Our target is a Bet v I/major latex protein domain-containing protein from a plant of the 50 kb inversion clade, and the sequence may cover just one domain. The site spans a strand near its N-terminus and a helix near its C-terminus.

Here is the target: MSLVGKISTEIGVHATAAKWFNLFATKLHHVQNLTDRVHGTKLHHGEDWHHNESIKHWTYTIDGKVTTCQERIESVDEANKTIIYKLFNGDIDQQFKHFKLIFQAIEKNDGGAIIKWTIEYEKVADEVDPPYGYIEYVHKCTRDIDAHLLKA

And here is the starting minibinder, 70 residues long: PRRRRPLYRIDLERSRGGDSARAELVRRRSPADRFPRLLELARRLLALLDEDGDPSEPFYATIYVEEEED

Predicted starting complex, target first:
Amino acid sequence: MSLVGKISTEIGVHATAAKWFNLFATKLHHVQNLTDRVHGTKLHHGEDWHHNESIKHWTYTIDGKVTTCQERIESVDEANKTIIYKLFNGDIDQQFKHFKLIFQAIEKNDGGAIIKWTIEYEKVADEVDPPYGYIEYVHKCTRDIDAHLLKA
Amino acid sequence: PRRRRPLYRIDLERSRGGDSARAELVRRRSPADRFPRLLELARRLLALLDEDGDPSEPFYATIYVEEEED
């Protein structure tokens, strides 16, 4: 078994791909108010949440446990509504040496969108599970956020 | 190629009108019973759909698991 792996999920949602992308591209700090799985976020350096030099701290729940990481944006592709985040430094290090979280909002012809989350990861050891807890986490977050975006 | 064939695929679906959610594993060579933690993920996702459930809301999700061989 390789320590390196990739897991992705595609989730049907009702809000548009543009609304989804705009939230993550321009209003990332609002996410802490939109789902009960995120407990808080703080900007570690800088004043711009969406600049690739800015480091954010996050506190959230994975598998019923309060978990922490730092995060930075690695890239933003506006044409494909895709954002790549690198997660590091925190409780996440107990399981993963490298952890990349990729968000993509995909337009649907019949309204709504498909939200695709991809995790590319390297485990610290063979006995560490793939990030199944993070897949569950993004599912819950995605449903909570979609409900919010529909009310706006 | 950048787009690899997945080792496992989990399809979750809830139809409008209260149809039960389902998970199906699409295997390349190994049955899902050899990866019990992936089955547990599927069960947790189905429980999450029920927990948040508005039975009038359709929902689907597909999970792709890819691992590189050493």

The binder's third strand pairs with the target's strand from K6 to G12, while its helix lies along the target's helix around Y132 to R143. Every structure and binding effect you will see comes from computation, with no measurement behind it. All changes are in the binder, and each is made to the best design so far, which we'll call the working design.

## Design 1: R4W/E68P

The binder's R4, on its first strand, has no lasting target contact, and E68, on the third, makes a backbone hydrogen bond to the target's S2. The predicted effect of R4W/E68P is strongly favorable for binding, and both changes are carried forward.

W4 lies across the target's V4, G5, K6 and E120, while P68 rests against S2 and V4. The broad indole ring plausibly covers surface that was going unused, though we cannot divide the credit between the changes.

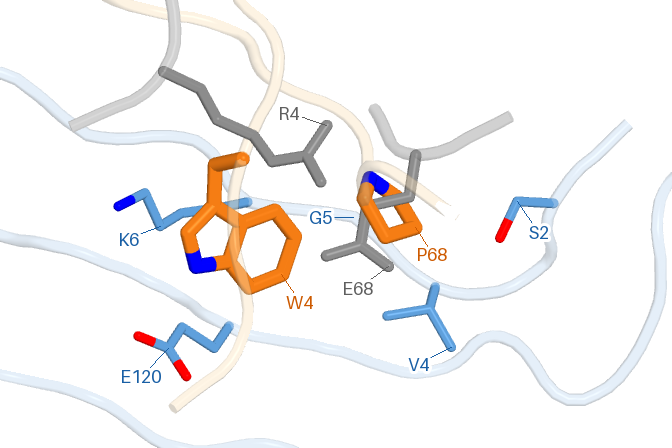
R4W/E68P beside the target's S2, V4, G5, K6 and E120, with old side chains gray, new ones orange and target residues blue. The close-ups each come from a single predicted structure, whose polar contacts are dashed; the text goes by what most predictions agree on, which may be fewer bonds.

## Design 2: L41I/E66Y

L41, in the binder's helix, touches the target's Y132 and I135. E66, on the third strand, pairs backbones with the target's K6 and forms a salt bridge to it. With L41I/E66Y, predicted affinity falls.

I41 no longer reaches I135, and Y66 keeps the backbone bond but has no charge to offer K6. Either loss could be responsible.

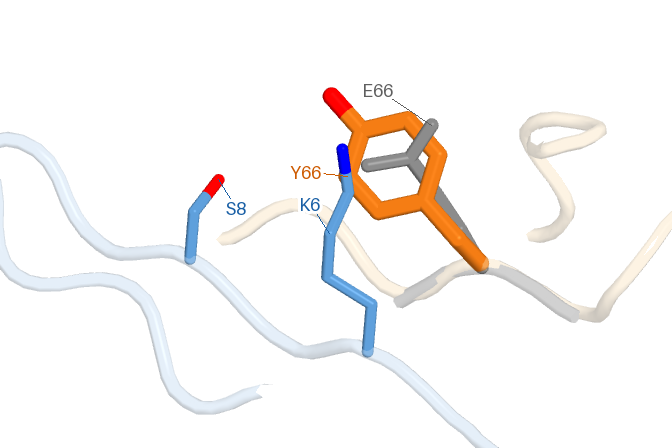
E66Y near the target's K6 and S8.

## Design 3: P31S/R44Q

The binder's loop residue P31 sits against the target's M1, and its helical R44 forms salt bridges with the target's D63 and E136. The call for P31S/R44Q is that predicted binding is about flat, so we keep the working design.

S31 only grazes M1, and Q44 hydrogen-bonds to D63. A neutral polar contact may be enough there.

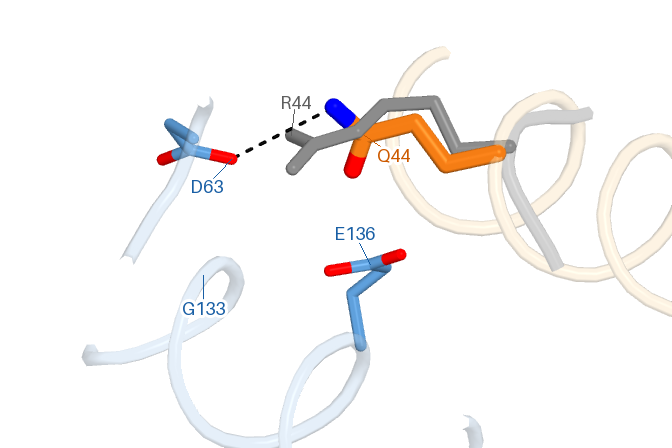
R44Q with the target's D63, G133 and E136.

## Design 4: D52S/I63F

D52, in a binder loop, forms a salt bridge with the target's R143 but also lies near the like-charged D144. The binder's I63, on the third strand, contacts the target's I7. Once D52S/I63F is introduced, the model gives us a weaker binder.

S52 loses steady contact, and F63 meets T9 instead of I7. The missing bridge may matter, or the ring may be too bulky.

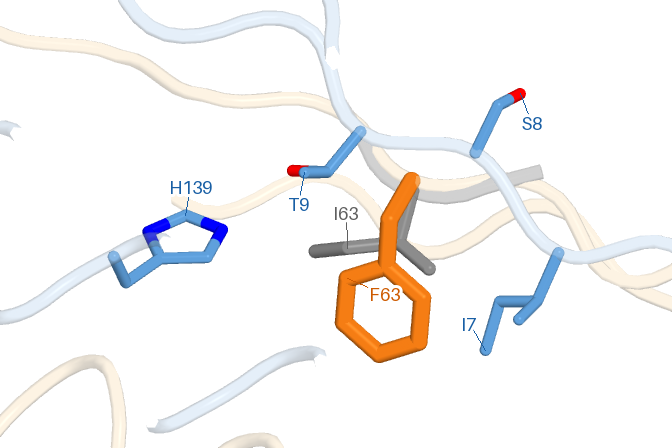
I63F among the target's I7, S8, T9 and H139.

## Design 5: W4Q/R44K

The binder's W4 covers the target's V4, G5, K6 and E120, while R44 bridges to D63 and E136. For W4Q/R44K, predicted binding is greatly weakened relative to the working design.

Q4 finds no steady partner, and K44 keeps only the D63 bridge. Since design 3 tolerates losing the E136 bridge, the missing tryptophan is the likelier cause.

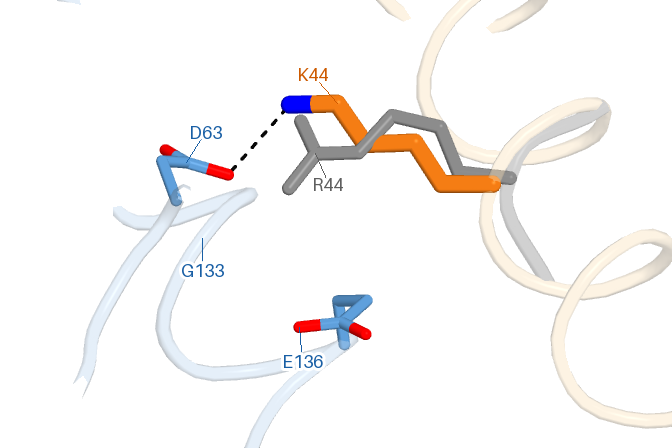
R44K with the target's D63, G133 and E136.

## Design 6: Y64T

The binder's Y64 pairs backbones with the target's S8, and also touches and hydrogen-bonds to E10. My read of the prediction for Y64T is probably no real difference, and Y64 stays.

T64 gives up E10 but preserves the S8 bond, suggesting that the backbone does the important work here.

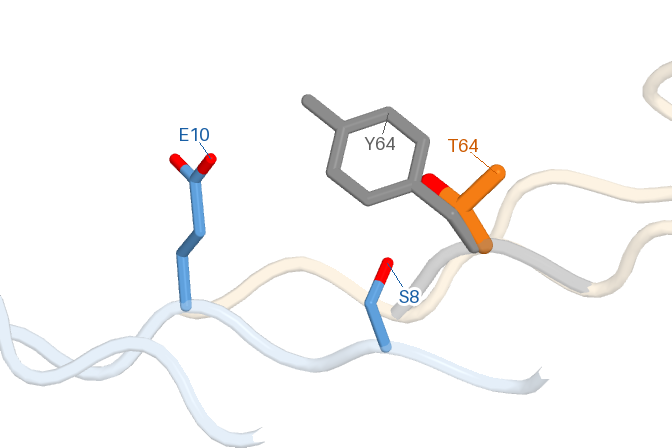
Y64T beside the target's S8 and E10.

## Design 7: L49V/F59Y

The binder's helical L49 leans on the target's R143, and F59, on the third strand, meets I11. The computed effect of L49V/F59Y is roughly neutral for binding, so neither change is kept.

V49 still touches R143. Y59 leaves I11, lies against R143 and hydrogen-bonds to H139, perhaps an even trade of nonpolar contact for polar.

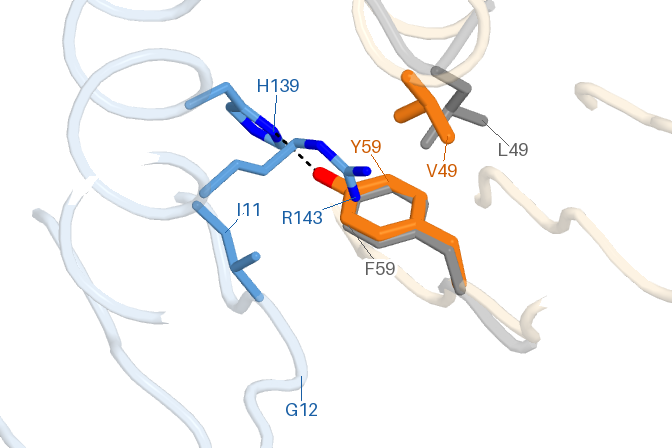
L49V/F59Y near the target's I11, G12, H139 and R143.

## Design 8: Y60R

The binder's Y60 pairs backbones with the target's G12 and hydrogen-bonds to K108. Through Y60R, the binder's predicted affinity rises, and this becomes the working design.

R60 keeps the G12 bond and loses K108, while the binder's I63 picks up the target's T9. These contacts do not readily explain the gain.

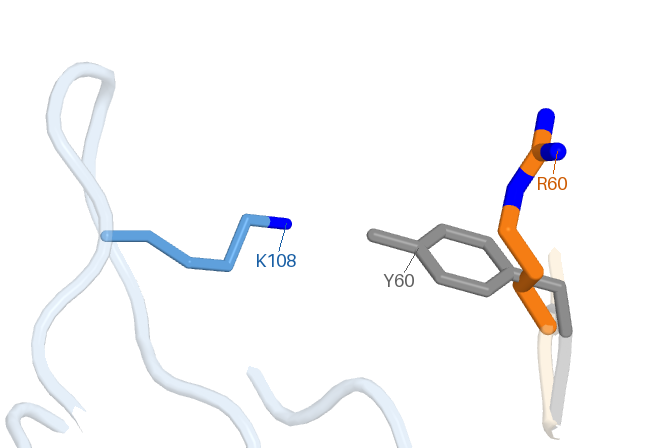
Y60R near the target's K108.

## Design 9: R34H/L45Y

In the binder's helix, R34 just brushes the target's M1, Y121 and Y132, and L45 nestles against E136 and H139. Here is the prediction for R34H/L45Y: binding is down.

H34 has no steady contact. Y45 leaves H139, gains I135 and hydrogen-bonds to the backbone of Y132. Meanwhile the binder's L38 loses Y132 and L41 loses I135, so the larger ring may be crowding its neighbors, though R34H could contribute.

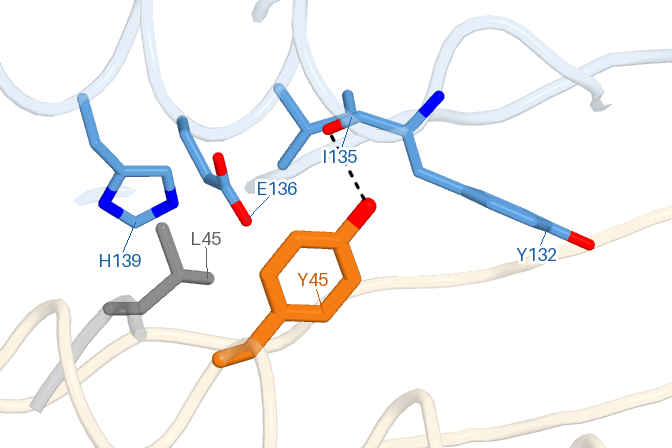
L45Y with the target's Y132, I135, E136 and H139.

## Design 10: L41N

The binder's L41 sits on a hydrophobic patch formed by the target's Y132 and I135. Once L41N is introduced, we have a much weaker binder in the prediction.

N41 still touches Y132 and even hydrogen-bonds to its backbone, but it loses I135, just as isoleucine does in design 2. The new bond apparently cannot repay the lost packing and the cost of taking an amide out of water.

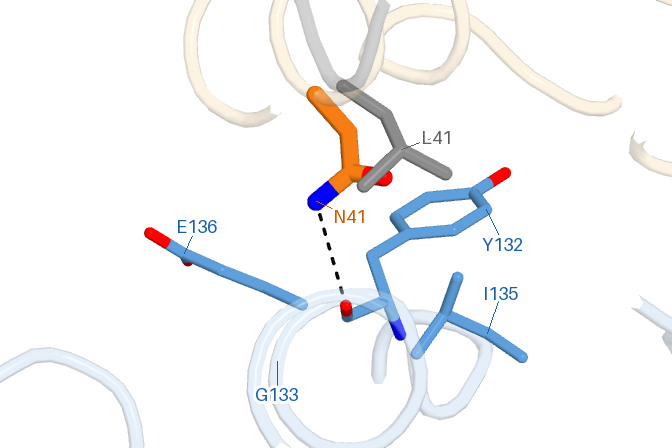
L41N beside the target's Y132, G133, I135 and E136.

## Design 11: L41I/R44M

Again the binder's L41 spans the target's Y132 and I135, with R44 bridging to D63 and E136. For L41I/R44M, computed binding is sharply weakened against the working design.

I41 once more misses I135, and M44 has no steady contact. Unlike glutamine or lysine, methionine offers the target's D63 no polar partner. Both losses may count.

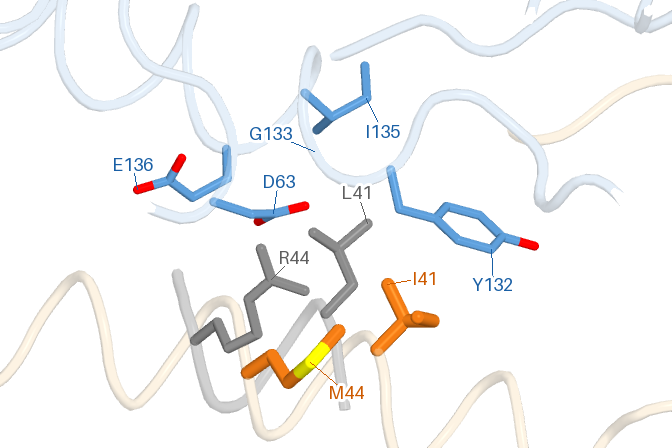
L41I/R44M with the target's D63, Y132, G133, I135 and E136.

## Design 12: L48Q/E57K

The binder's helical L48 lies against the target's E136 and K140, and its loop residue E57 touches and hydrogen-bonds to H14. I read the prediction for L48Q/E57K as probably no real change, so the working design stands.

Q48 hydrogen-bonds to E136 and R143, and to the backbones of E136 and K140. K57 still touches H14 but loses the hydrogen bond. A gain and a loss may cancel, or neither may matter much.

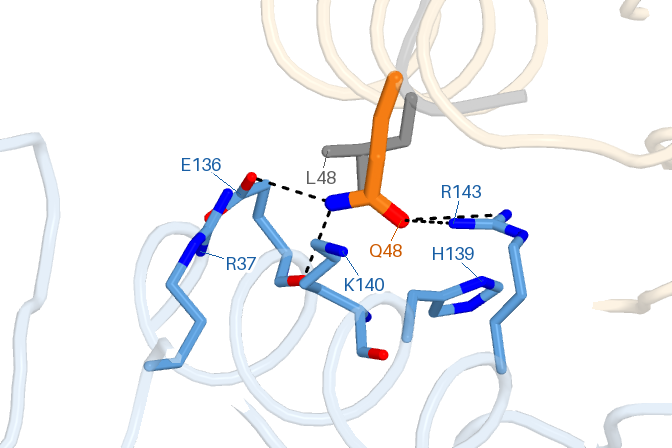
L48Q among the target's R37, E136, H139, K140 and R143.

## Design 13: L48R/E66Q

The binder's L48 contacts the target's E136 and K140, and E66 holds its salt bridge to K6. The modelled effect of L48R/E66Q is unfavorable for binding.

R48 gains a bridge to E136 but brings positive charge close to the target's R37. Q66 stays against K6 without the bridge. Repulsion and lost attraction are both plausible causes.

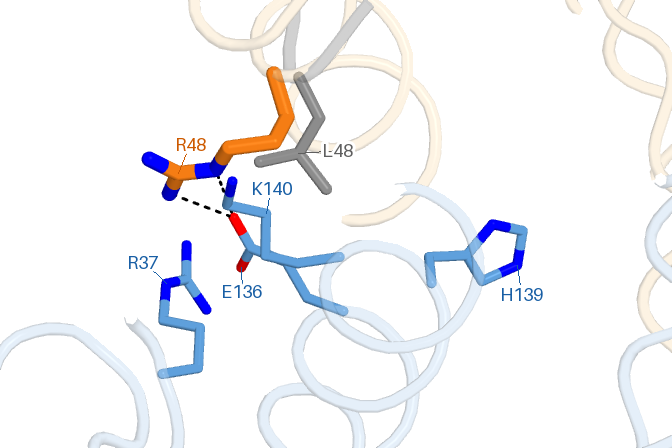
L48R with the target's R37, E136, H139 and K140.

## Design 14: I63Q

The binder's I63 now contacts the target's I7 and T9. With I63Q, predicted affinity falls steeply.

Q63 hydrogen-bonds to T9 and H139 but leaves I7. As at position 41, new hydrogen bonds seem a poor replacement for hydrophobic contact in a sheltered spot.

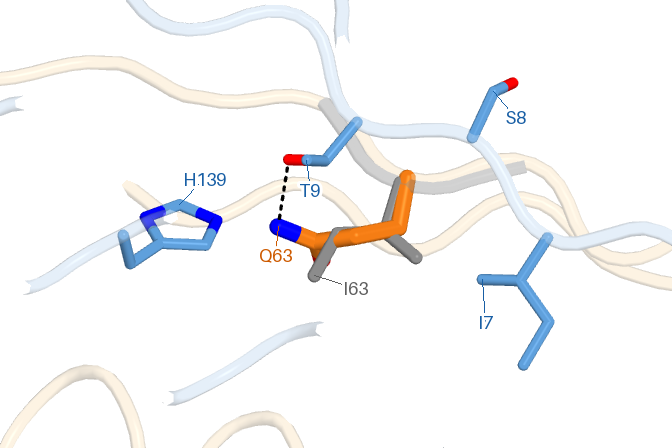
I63Q among the target's I7, S8, T9 and H139.

## Design 15: L38Q

L38, in the binder's helix, rests on the target's Y132. The computed call for L38Q is that binding is down.

Q38 trades that packing for a hydrogen bond to Y132, which suggests the tyrosine is better served by a nonpolar neighbor.

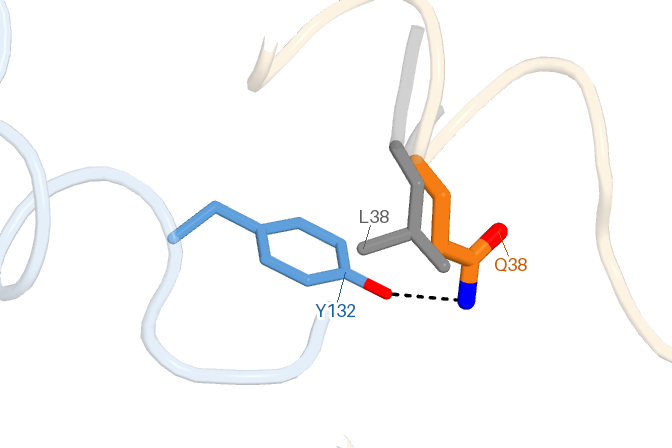
L38Q beside the target's Y132.

## Design 16: R37I/L48K

The binder's helical R37 forms a salt bridge with the target's D129 and touches Y132, while L48 meets E136 and K140. Once R37I/L48K is in place, the binder is predicted to be weaker.

I37 keeps Y132 but loses the bridge. K48, like arginine before it, pairs with E136 while approaching the target's own R37. Positive charge may be unwelcome there, though it is never tested alone.

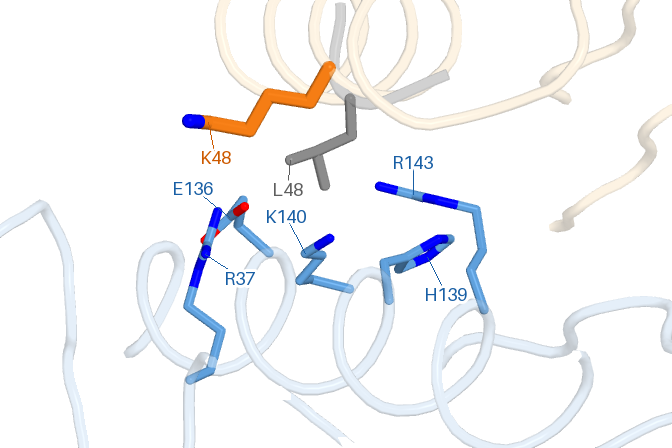
L48K with the target's R37, E136, H139, K140 and R143.

## Design 17: E66I

The binder's E66 engages the target's K6 through backbone, packing and charge. For E66I, predicted binding is much weakened relative to the working design.

I66 keeps the first two but loses the salt bridge, and the binder's W4 and Y64 lose contact with E120 and E10, respectively. Tyrosine and glutamine here also drop the bridge in designs that fare worse, so the negative charge appears to matter.

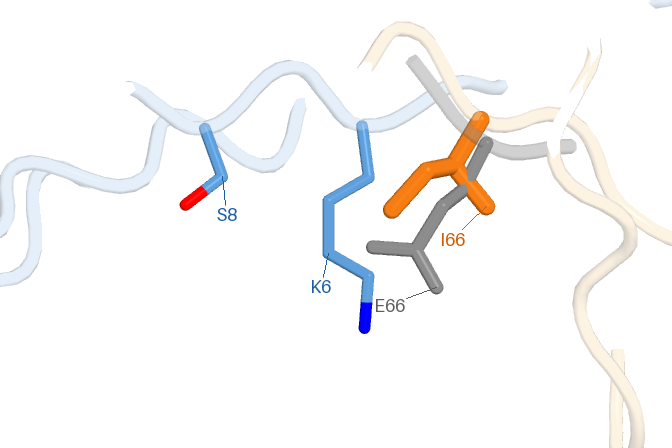
E66I near the target's K6 and S8.

## Design 18: L48Q/I63V

The binder's L48 lies against the target's E136 and K140, and I63 against I7 and T9. My read of the prediction for L48Q/I63V is a large gain in affinity, and both changes are kept.

Q48 rebuilds its hydrogen bonds to E136, K140 and R143, and the smaller V63 contacts I135 instead of I7 and T9. The binder's R34 also gains a salt bridge to the target's D126. Valine may let the two surfaces settle together, or Q48 may help now that E57 is retained. Neither change is tested alone.

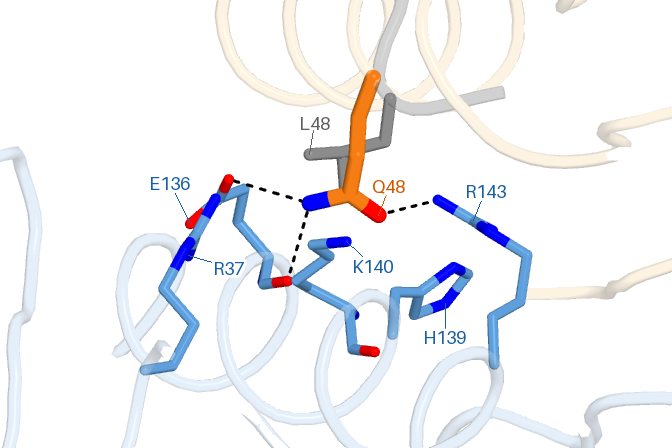
L48Q among the target's R37, E136, H139, K140 and R143.

## What the target asks of a binder

Design 18 is the best overall. It carries R4W/L48Q/Y60R/I63V/E68P and is predicted to bind far better than the start, with a confidently modelled interface.

Its sequence is: PRRWRPLYRIDLERSRGGDSARAELVRRRSPADRFPRLLELARRLLAQLDEDGDPSEPFRATVYVEEPED

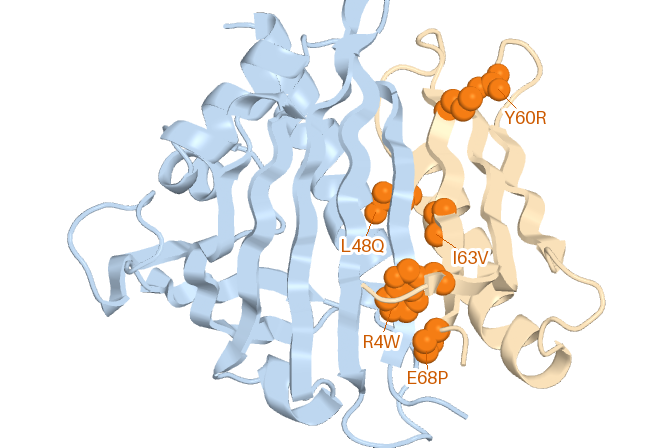
The final complex, with the target pale blue, the binder pale orange and side chains that differ from the start as orange spheres.

The predictions favor a binder strand whose positions 60, 62, 64 and 66 pair backbones with the target's G12, E10, S8 and K6. Threonine serves as well as tyrosine at 64, and arginine beats tyrosine at 60 for reasons that remain unclear. Near the target's N-terminus, they favor tryptophan at binder position 4, accompanied by proline at 68.

In the center, they favor aliphatic side chains: leucines at binder positions 38, 41 and 45 against the target's Y132, I135, E136 and H139, and a compact valine at 63. Around that core they favor polar partners, most clearly glutamate at 66 for the target's K6. More tentatively, they favor arginine at 37 for D129, a hydrogen-bond donor at 44 for D63, and glutamine at 48 between E136 and R143.

The clearest things to avoid are amides at binder positions 38, 41 and 63, despite the hydrogen bonds they add, and losing the charge at 66. Paired changes also caution against isoleucine at 41, aromatic rings at 45 or 63, and positive charge at 48.